# Fitting a minibinder to a mycothiol-dependent maleylpyruvate isomerase domain

A surface built largely from loops, with prolines and other nonpolar residues set among charged ones, poses an awkward chemical problem: a partner has to match an irregular shape and make up for the water it strips from polar groups. This was the kind of site presented by the target, a mycothiol-dependent maleylpyruvate isomerase metal-binding domain-containing protein from Actinomycetota.

Target sequence: MTNTTDPRPLYREALGWTTRLIDNVRQDQLTASTPCADFDVRTMLGHLVATVERARVIGEGGDPRTVPLVVTGIPDDSYAAAYRSAADRMWPVWTDDGRLDATVTAPWGTVPGRAAIWGYINETLVHGWDLAVATGQPSETRPELAEAMLAVAQRAIPAEPRGGHVPFADVVDPLPTAGPTERLANWSGRKSA

The starting minibinder had 63 residues and could not be placed on the target with confidence.

Starting sequence: LSNDTPKVKYEGASEEEKKILREAAKIWIEIYAKSDDPLMKKLAKLYKKEPLNMVYFMFYFSL

Predicted complex (target, then binder):
Amino acid sequence: MTNTTDPRPLYREALGWTTRLIDNVRQDQLTASTPCADFDVRTMLGHLVATVERARVIGEGGDPRTVPLVVTGIPDDSYAAAYRSAADRMWPVWTDDGRLDATVTAPWGTVPGRAAIWGYINETLVHGWDLAVATGQPSETRPELAEAMLAVAQRAIPAEPRGGHVPFADVVDPLPTAGPTERLANWSGRKSA
Amino acid sequence: LSNDTPKVKYEGASEEEKKILREAAKIWIEIYAKSDDPLMKKLAKLYKKEPLNMVYFMFYFSL
């Protein structure tokens, strides 16, 4: 991560890609498993909405953990609308350029707002990849977006120590044919699709 | 659901689990401190006094 890079345009692009994926989920796919072992497609969709709500709350100075991990109660045909609505509420909170350099406060400490946004890009792209794989959609976003996030993730999320008693999944070595979105998912411990 | 819940809420972790997490976090903090990236250096300074708070940041960032 760099202090000079504004991550907000990249986050907007990531949300756009993931919105398209959500729009194309069929209702008969909602019970399918995903590469994220704990989530089926329905749960993944509610988690994606929760991620955007958490981005809003942390930008407001609140504790993002007060947003449930999975937003429930969304009608099966309304996930894309819910995702767009969460994004529409989130963006005004982050309009102020100074918020990127200011700290955001959470119960465990403070981080620069810029770091929080990079974290939400990472989560959006990795779970977007999970969703795309689970629903048979193209799983590579724009290469330059995924490459930018991967470079940050590799600096911000050390390869070791992981696994065992440390509850972060081990890095997966990418297949030679993996595109950069899959390589990003592999860095987060996802097995190749 | 379960992917985030037990990992994010480290207050429920045993003292042995917290000890393991603290040692991992110290290693992560040193990696950040050696980075050429000014943001990473800033994060190292923020978490040096209480490494367990970096565990929440790492879970949060890597979700």

All structures and binding effects here were computed, and none was measured in an experiment. Each design was made from, and compared with, the best one so far, called the parent sequence. Target residues are marked as such, and all others belong to the binder.

## 1. K42->L

As a result of K42->L, predicted affinity was neither gained nor lost to any clear degree. Trading a charge for a nonpolar side chain in helix 3 left the binder's placement unresolved, and the change was not kept.

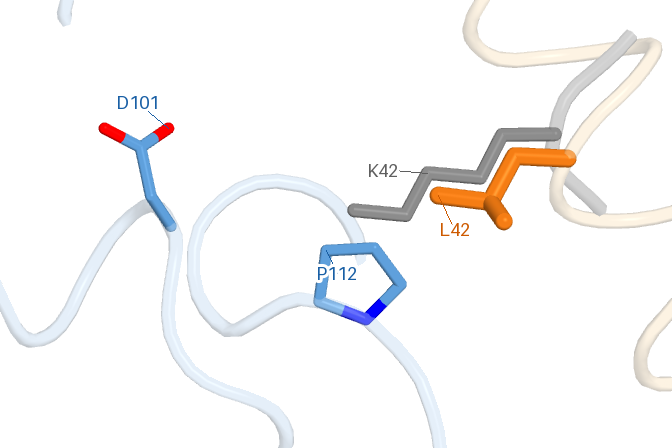
K42->L near target D101 and P112, with the old side chain in gray, the new one in orange and the target residues in blue. Each close-up shows one of several predicted models, with close polar atoms joined by dashes; the discussion ignores those that don't recur across predictions.

## 2. W28->M

The verdict on W28->M was reduced binding in the prediction. A flexible thioether replaced the broad indole ring in helix 2. Neither version had a reliable pose, so contacts could not explain the loss. W28 stayed.

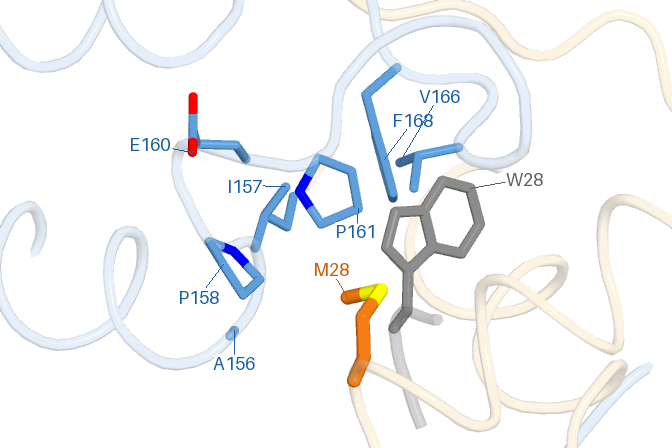
W28->M with target residues including I157, P158, P161 and F168.

## 3. I20->T + P38->L

Note on I20->T + P38->L: modelled binding stayed about level. Helix 2 received a smaller, more polar side chain and helix 3 lost a rigid proline, but the binder still found no definite position. Neither change was carried forward.

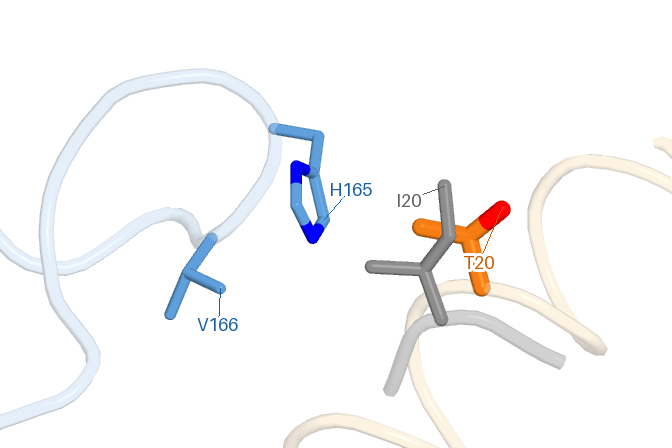
I20->T with target H165 and V166.

## 4. S62->Q

With S62->Q made, binding was expected to be comparable. The longer polar side chain in helix 4 left the placement as uncertain as before, and the starting design remained the parent sequence.

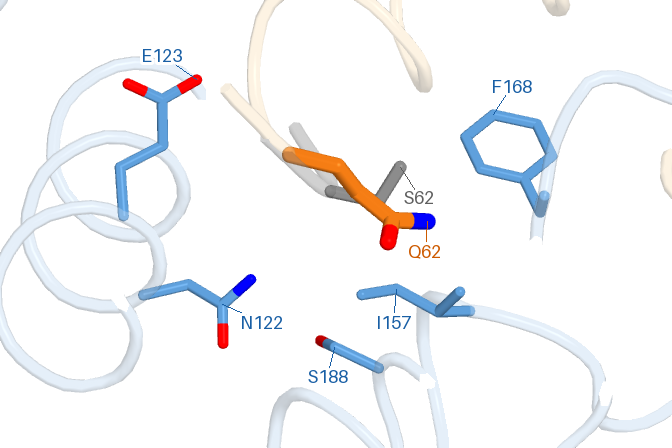
S62->Q with target N122, E123, I157, F168 and S188.

## 5. A13->R

As a result of A13->R, predicted affinity was gained. The binder now took a definite pose, in which this loop arginine just grazed target H165 and P167. Arginine reaches much farther than alanine, but so light a touch did not fully explain the gain. This design became the parent sequence.

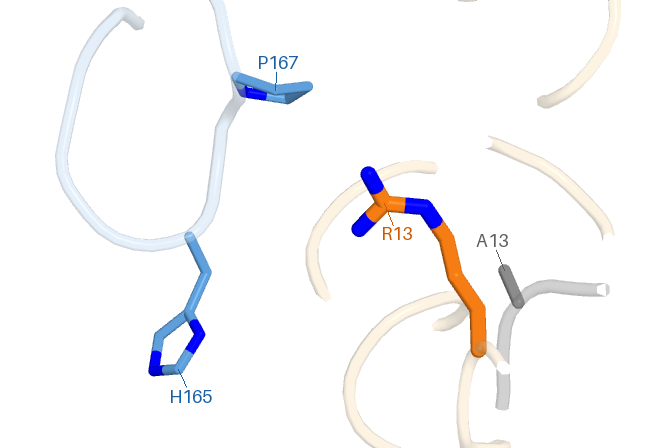
A13->R with target H165 and P167.

## 6. D36->E + F59->S

The computed verdict on D36->E + F59->S was improved binding. Loop residue D36 had formed a salt bridge with target R155, and F59 in helix 4 had rested against target P167 and F168. Neither replacement held a lasting contact, while L43 newly met target P112 and F57 met target M1.

The nonpolar contacts gained elsewhere may have outweighed the local losses, though neither change could be credited alone. Both entered the parent sequence.

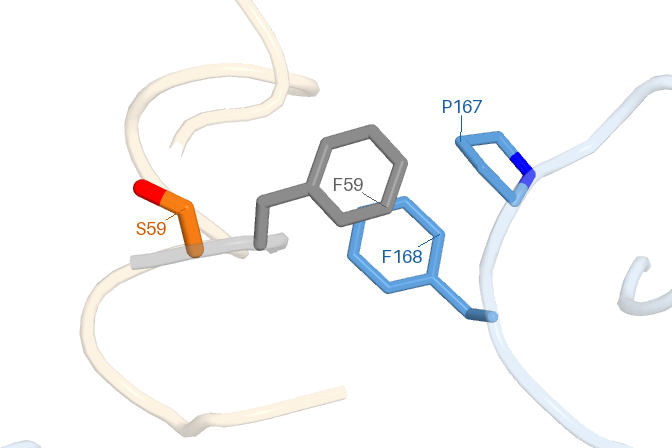
F59->S with target P167 and F168.

## 7. D37->Q + P38->S

Note on D37->Q + P38->S: predicted binding went down sharply. Loop residue D37 had lain against target M1, and P38 had brushed target N3. Afterward the binder had no dependable pose. Aspartate followed by proline often stabilizes the start of a helix, so the pair may have supported helix 3, but their effects were not separated. The parent sequence was retained.

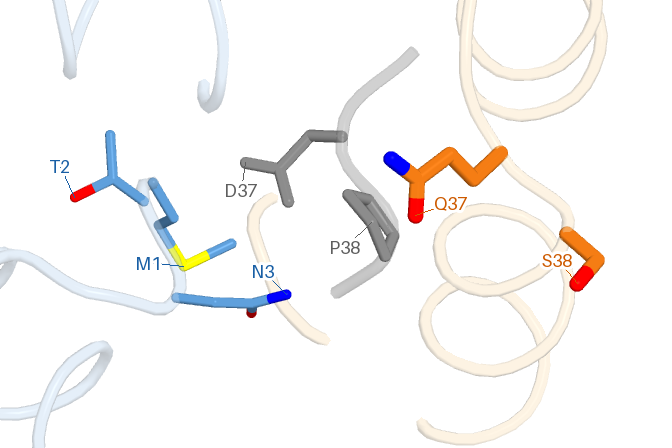
D37->Q + P38->S laid onto the earlier design's pose, with target M1, T2 and N3.

## 8. W28->S + D37->W

With W28->S + D37->W made, binding was expected to be far poorer. W28 had nestled among target P158, P161, V166 and F168 and formed a hydrogen bond to the backbone of target P161, while D37 had contacted target M1. The variant could no longer be placed reliably.

Serine cannot supply an indole's broad nonpolar face, and that reading agreed with the earlier loss on methionine. The bulky ring at position 37 could also have been responsible. Both changes were dropped.

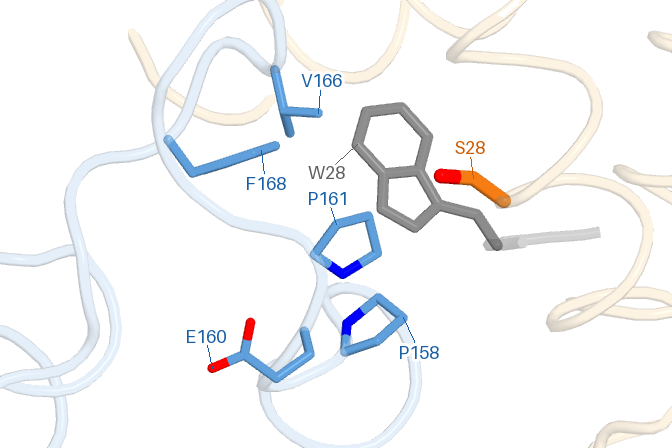
W28->S with target P158, E160, P161, V166 and F168.

## 9. D4->S

As a result of D4->S, computed affinity was essentially neither gained nor lost. The loop aspartate had made no persistent contact, whereas serine formed a hydrogen bond to target D38. Such a bond may merely replace one to water, for little net benefit. The parent sequence kept D4.

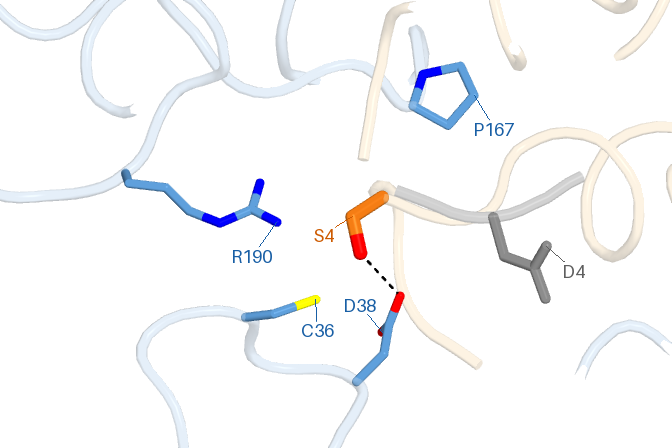
D4->S with target C36, D38, P167 and R190, the old binder laid onto the new pose.

## 10. E17->D

The verdict on E17->D was roughly unchanged binding in the model. E17 in helix 2 had only skimmed target H165, and the shorter aspartate formed a hydrogen bond to it. With the charge preserved, either acid appeared acceptable here. The change was not adopted.

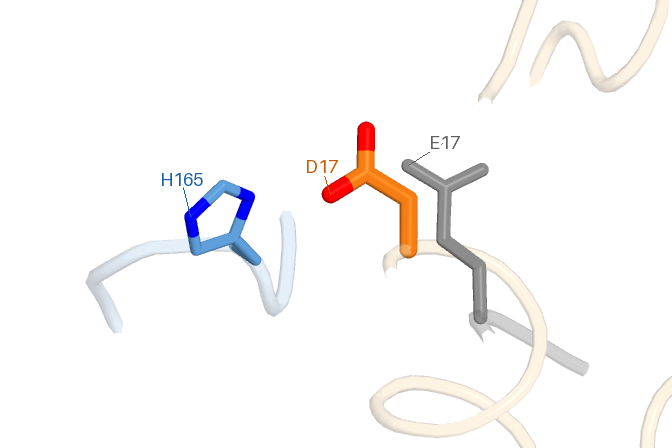
E17->D with target H165.

## 11. L46->K

Note on L46->K: modelled binding fell steeply. L46 in helix 3 had leaned on target T110, in a strand, and with lysine the binder lost its defined pose. Placing a charge where leucine had been packed probably carried a high cost in lost hydration. L46 stayed.

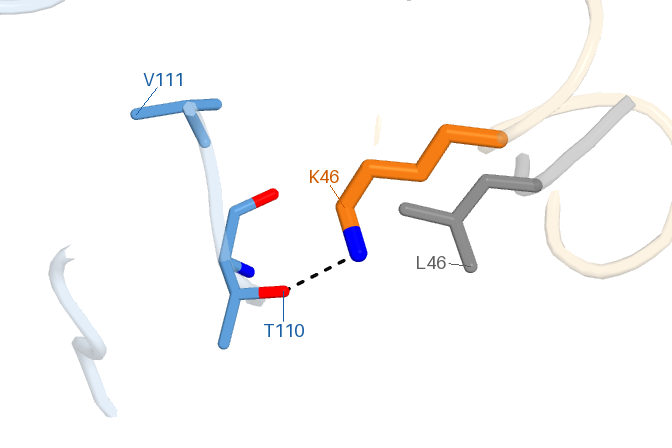
L46->K with target T110 and V111.

## 12. R13->K + L63->D

With R13->K + L63->D made, binding was predicted to be poorer. Lysine lost the light touch that R13 had on target H165 and P167. At the binder's C-terminus, where L63 had lacked a steady partner, aspartate made only glancing contacts with target F39, H47, E123, H127 and R190.

The binder shifted, bringing P38 against target N3 and K42 against target P112. Meanwhile V55 left target F168, F57 left target M1, and the backbone of F61 lost its hydrogen bond to target N122. A loosened helix 4 may have caused the decline, but neither change was isolated, and neither was kept.

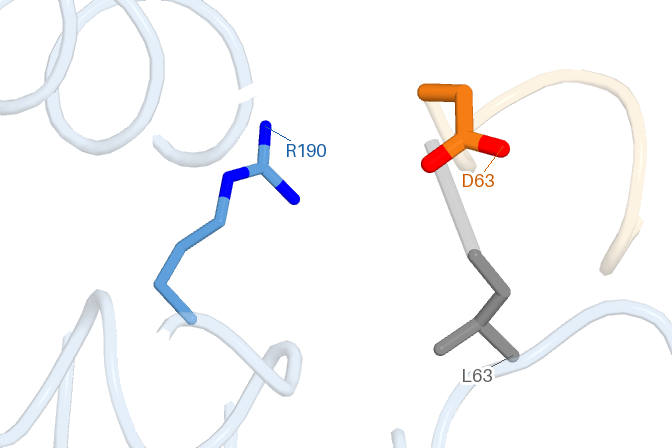
L63->D with target R190, the old binder laid onto the new pose.

## 13. D4->L

As a result of D4->L, predicted affinity was lost. Where aspartate had held no regular contact, leucine brushed target P167 and F168, but L43 came away from target P112 and F57 from target M1. Since serine had been tolerated, the trouble probably lay in the added nonpolar bulk more than in the missing charge. The parent sequence stood.

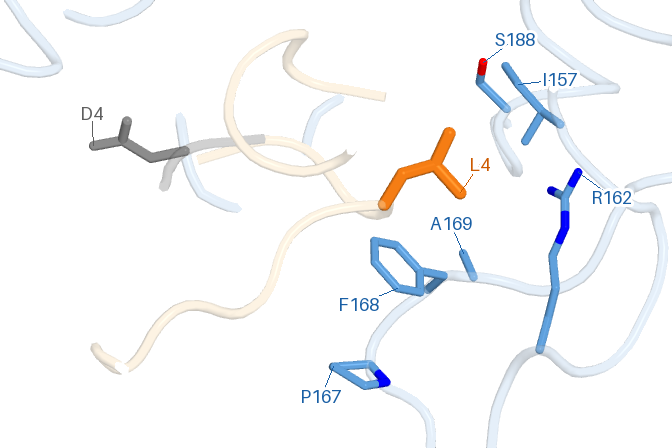
D4->L with target residues including P167 and F168, the old binder laid onto the new pose.

## 14. L39->R + L43->F

The verdict on L39->R + L43->F was greatly reduced binding, as modelled. Both helix 3 leucines had pressed against target P112, and L39 had also reached target M1. No trustworthy pose remained. A charge in this nonpolar patch, a ring too bulky for it, or both may have spoiled the fit. The leucines were retained.

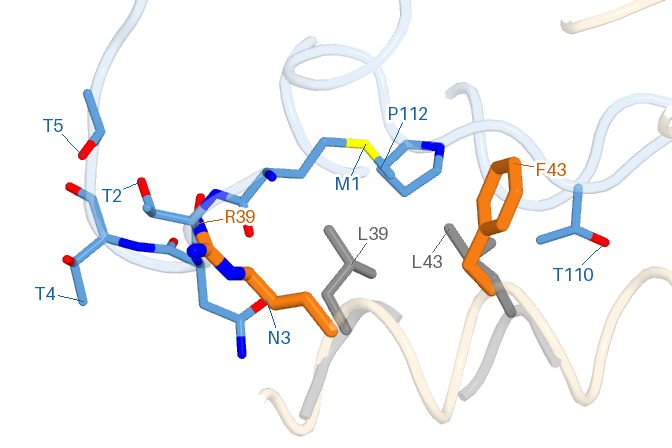
L39->R + L43->F laid onto the earlier design's pose, with target residues including M1, N3, T110 and P112.

## 15. S59->Y

Note on S59->Y: predicted binding went up by a large margin. Serine had made no stable contact from helix 4, whereas tyrosine lay against target P167. Aromatic faces pair well with proline rings, which may have helped, although phenylalanine had also touched this proline before design 6.

The pose moved too, so the benefit may have been spread across the interface. L1 gained contact with target F39, W28 with target I157 and M40 with target A156. In exchange, W28 left target V166, L43 left target P112 and V55 left target F168. This design became the parent sequence.

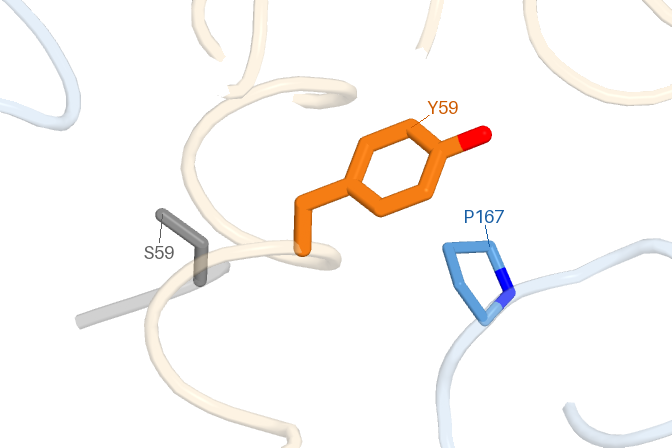
S59->Y with target P167, the old binder laid onto the new pose.

## 16. D37->E + Y59->F

With D37->E + Y59->F made, binding was expected to be much poorer. In the parent sequence, D37 formed a hydrogen bond to target T2 and rested on target R155, while Y59 covered target P167. Adding one methylene and removing one hydroxyl left the binder without a settled position.

Aspartate's exact reach, tyrosine's hydroxyl or both may have mattered, and this design could not distinguish them. Both changes were discarded.

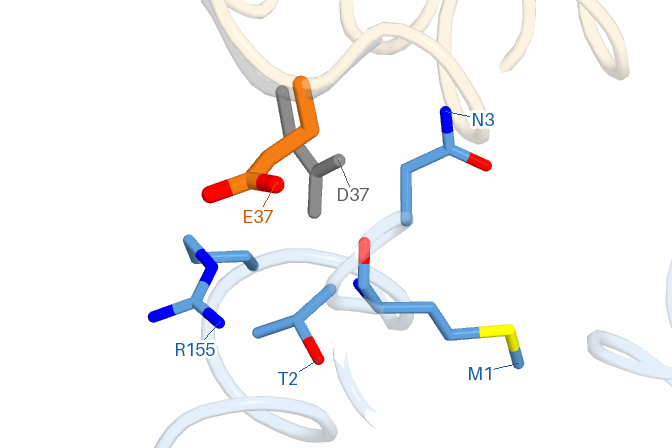
D37->E with target M1, T2, N3 and R155.

## 17. Y59->W

As a result of Y59->W, little predicted affinity was either gained or lost. Tryptophan sat against target L69 and F168 in place of target P167. R13 picked up target P167, W28 target V166 and Y47 target V111, while E17 lost target H165, W28 lost target I157 and M58 lost target V166. These exchanges apparently balanced out, and the parent sequence kept Y59.

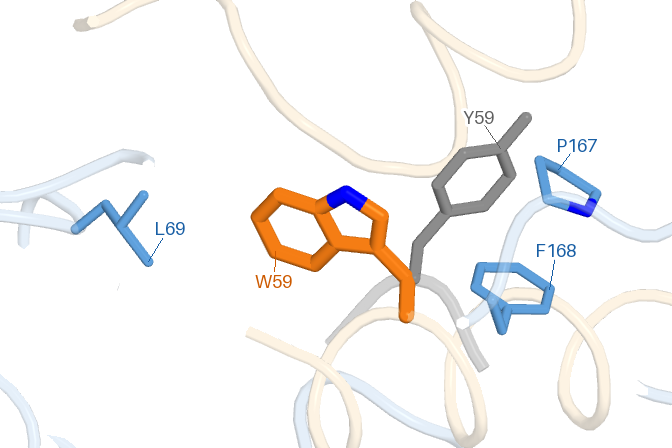
Y59->W with target L69, P167 and F168.

## 18. Y59->L

The predicted verdict on Y59->L was severely reduced binding. Leucine still touched target P167 and added target F168, but the binder moved. L21 went from target P167 to target V166, W28 also met target V166, and N53 met target W108. L1 lost target F39, and E17 lost target H165.

Nonpolar contact at position 59 thus seemed insufficient by itself. A large ring bearing a hydrogen-bond donor, as in tyrosine and tryptophan, best fitted the results at this position, although no such bond to the target was seen. The change was rejected.

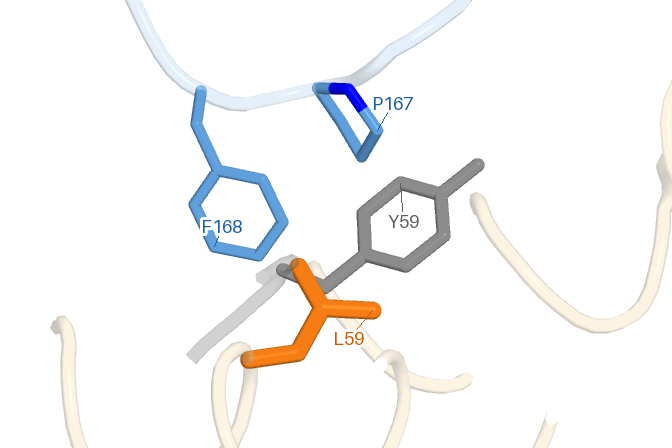
Y59->L with target P167 and F168.

## The resulting binder

Design 15 was the best overall. It differed from the start by A13->R + D36->E + F59->Y, had a confidently modelled interface and was predicted to bind far better.

Final sequence: LSNDTPKVKYEGRSEEEKKILREAAKIWIEIYAKSEDPLMKKLAKLYKKEPLNMVYFMYYFSL

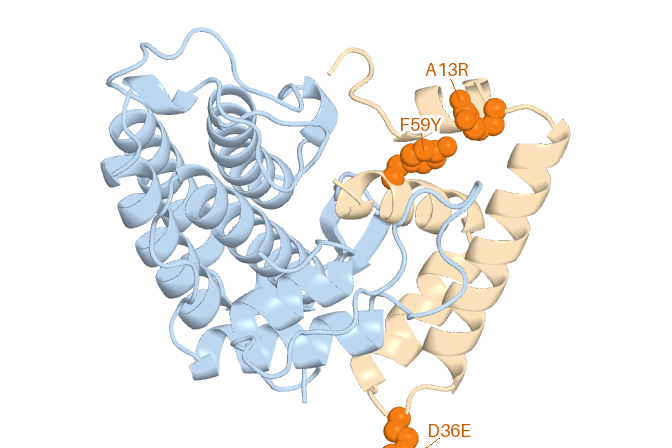
The whole final complex, with the target in pale blue, the binder in pale orange and the side chains that differ from the start as orange spheres.

## What the target wanted from a binder

The predictions favored a broad, mostly nonpolar face spread over three helices. In helix 2 they favored tryptophan at position 28, whose ring covered target I157, P158, P161 and F168 and bonded to the backbone of target P161. In helix 3 they favored leucines, with L39 and L46 on target P112 and L43 on target V111 and A115, though only L46 was tested alone. In helix 4 they favored tyrosine at position 59, against target P167, with tryptophan about as good. F57, Y60 and F61 gathered around target W108 but were never varied.

In the loops, the predictions favored arginine over alanine at position 13. They also supported keeping D37, since every design that replaced it fared far worse, though always alongside a second change. The contribution of E36 was never isolated.

The changes to avoid, by these predictions, were a smaller side chain at position 28, a positive charge among the helix 3 leucines, and leucine at position 4 or 59. Extra hydrogen bonds from positions 4 and 17 brought no clear predicted gain.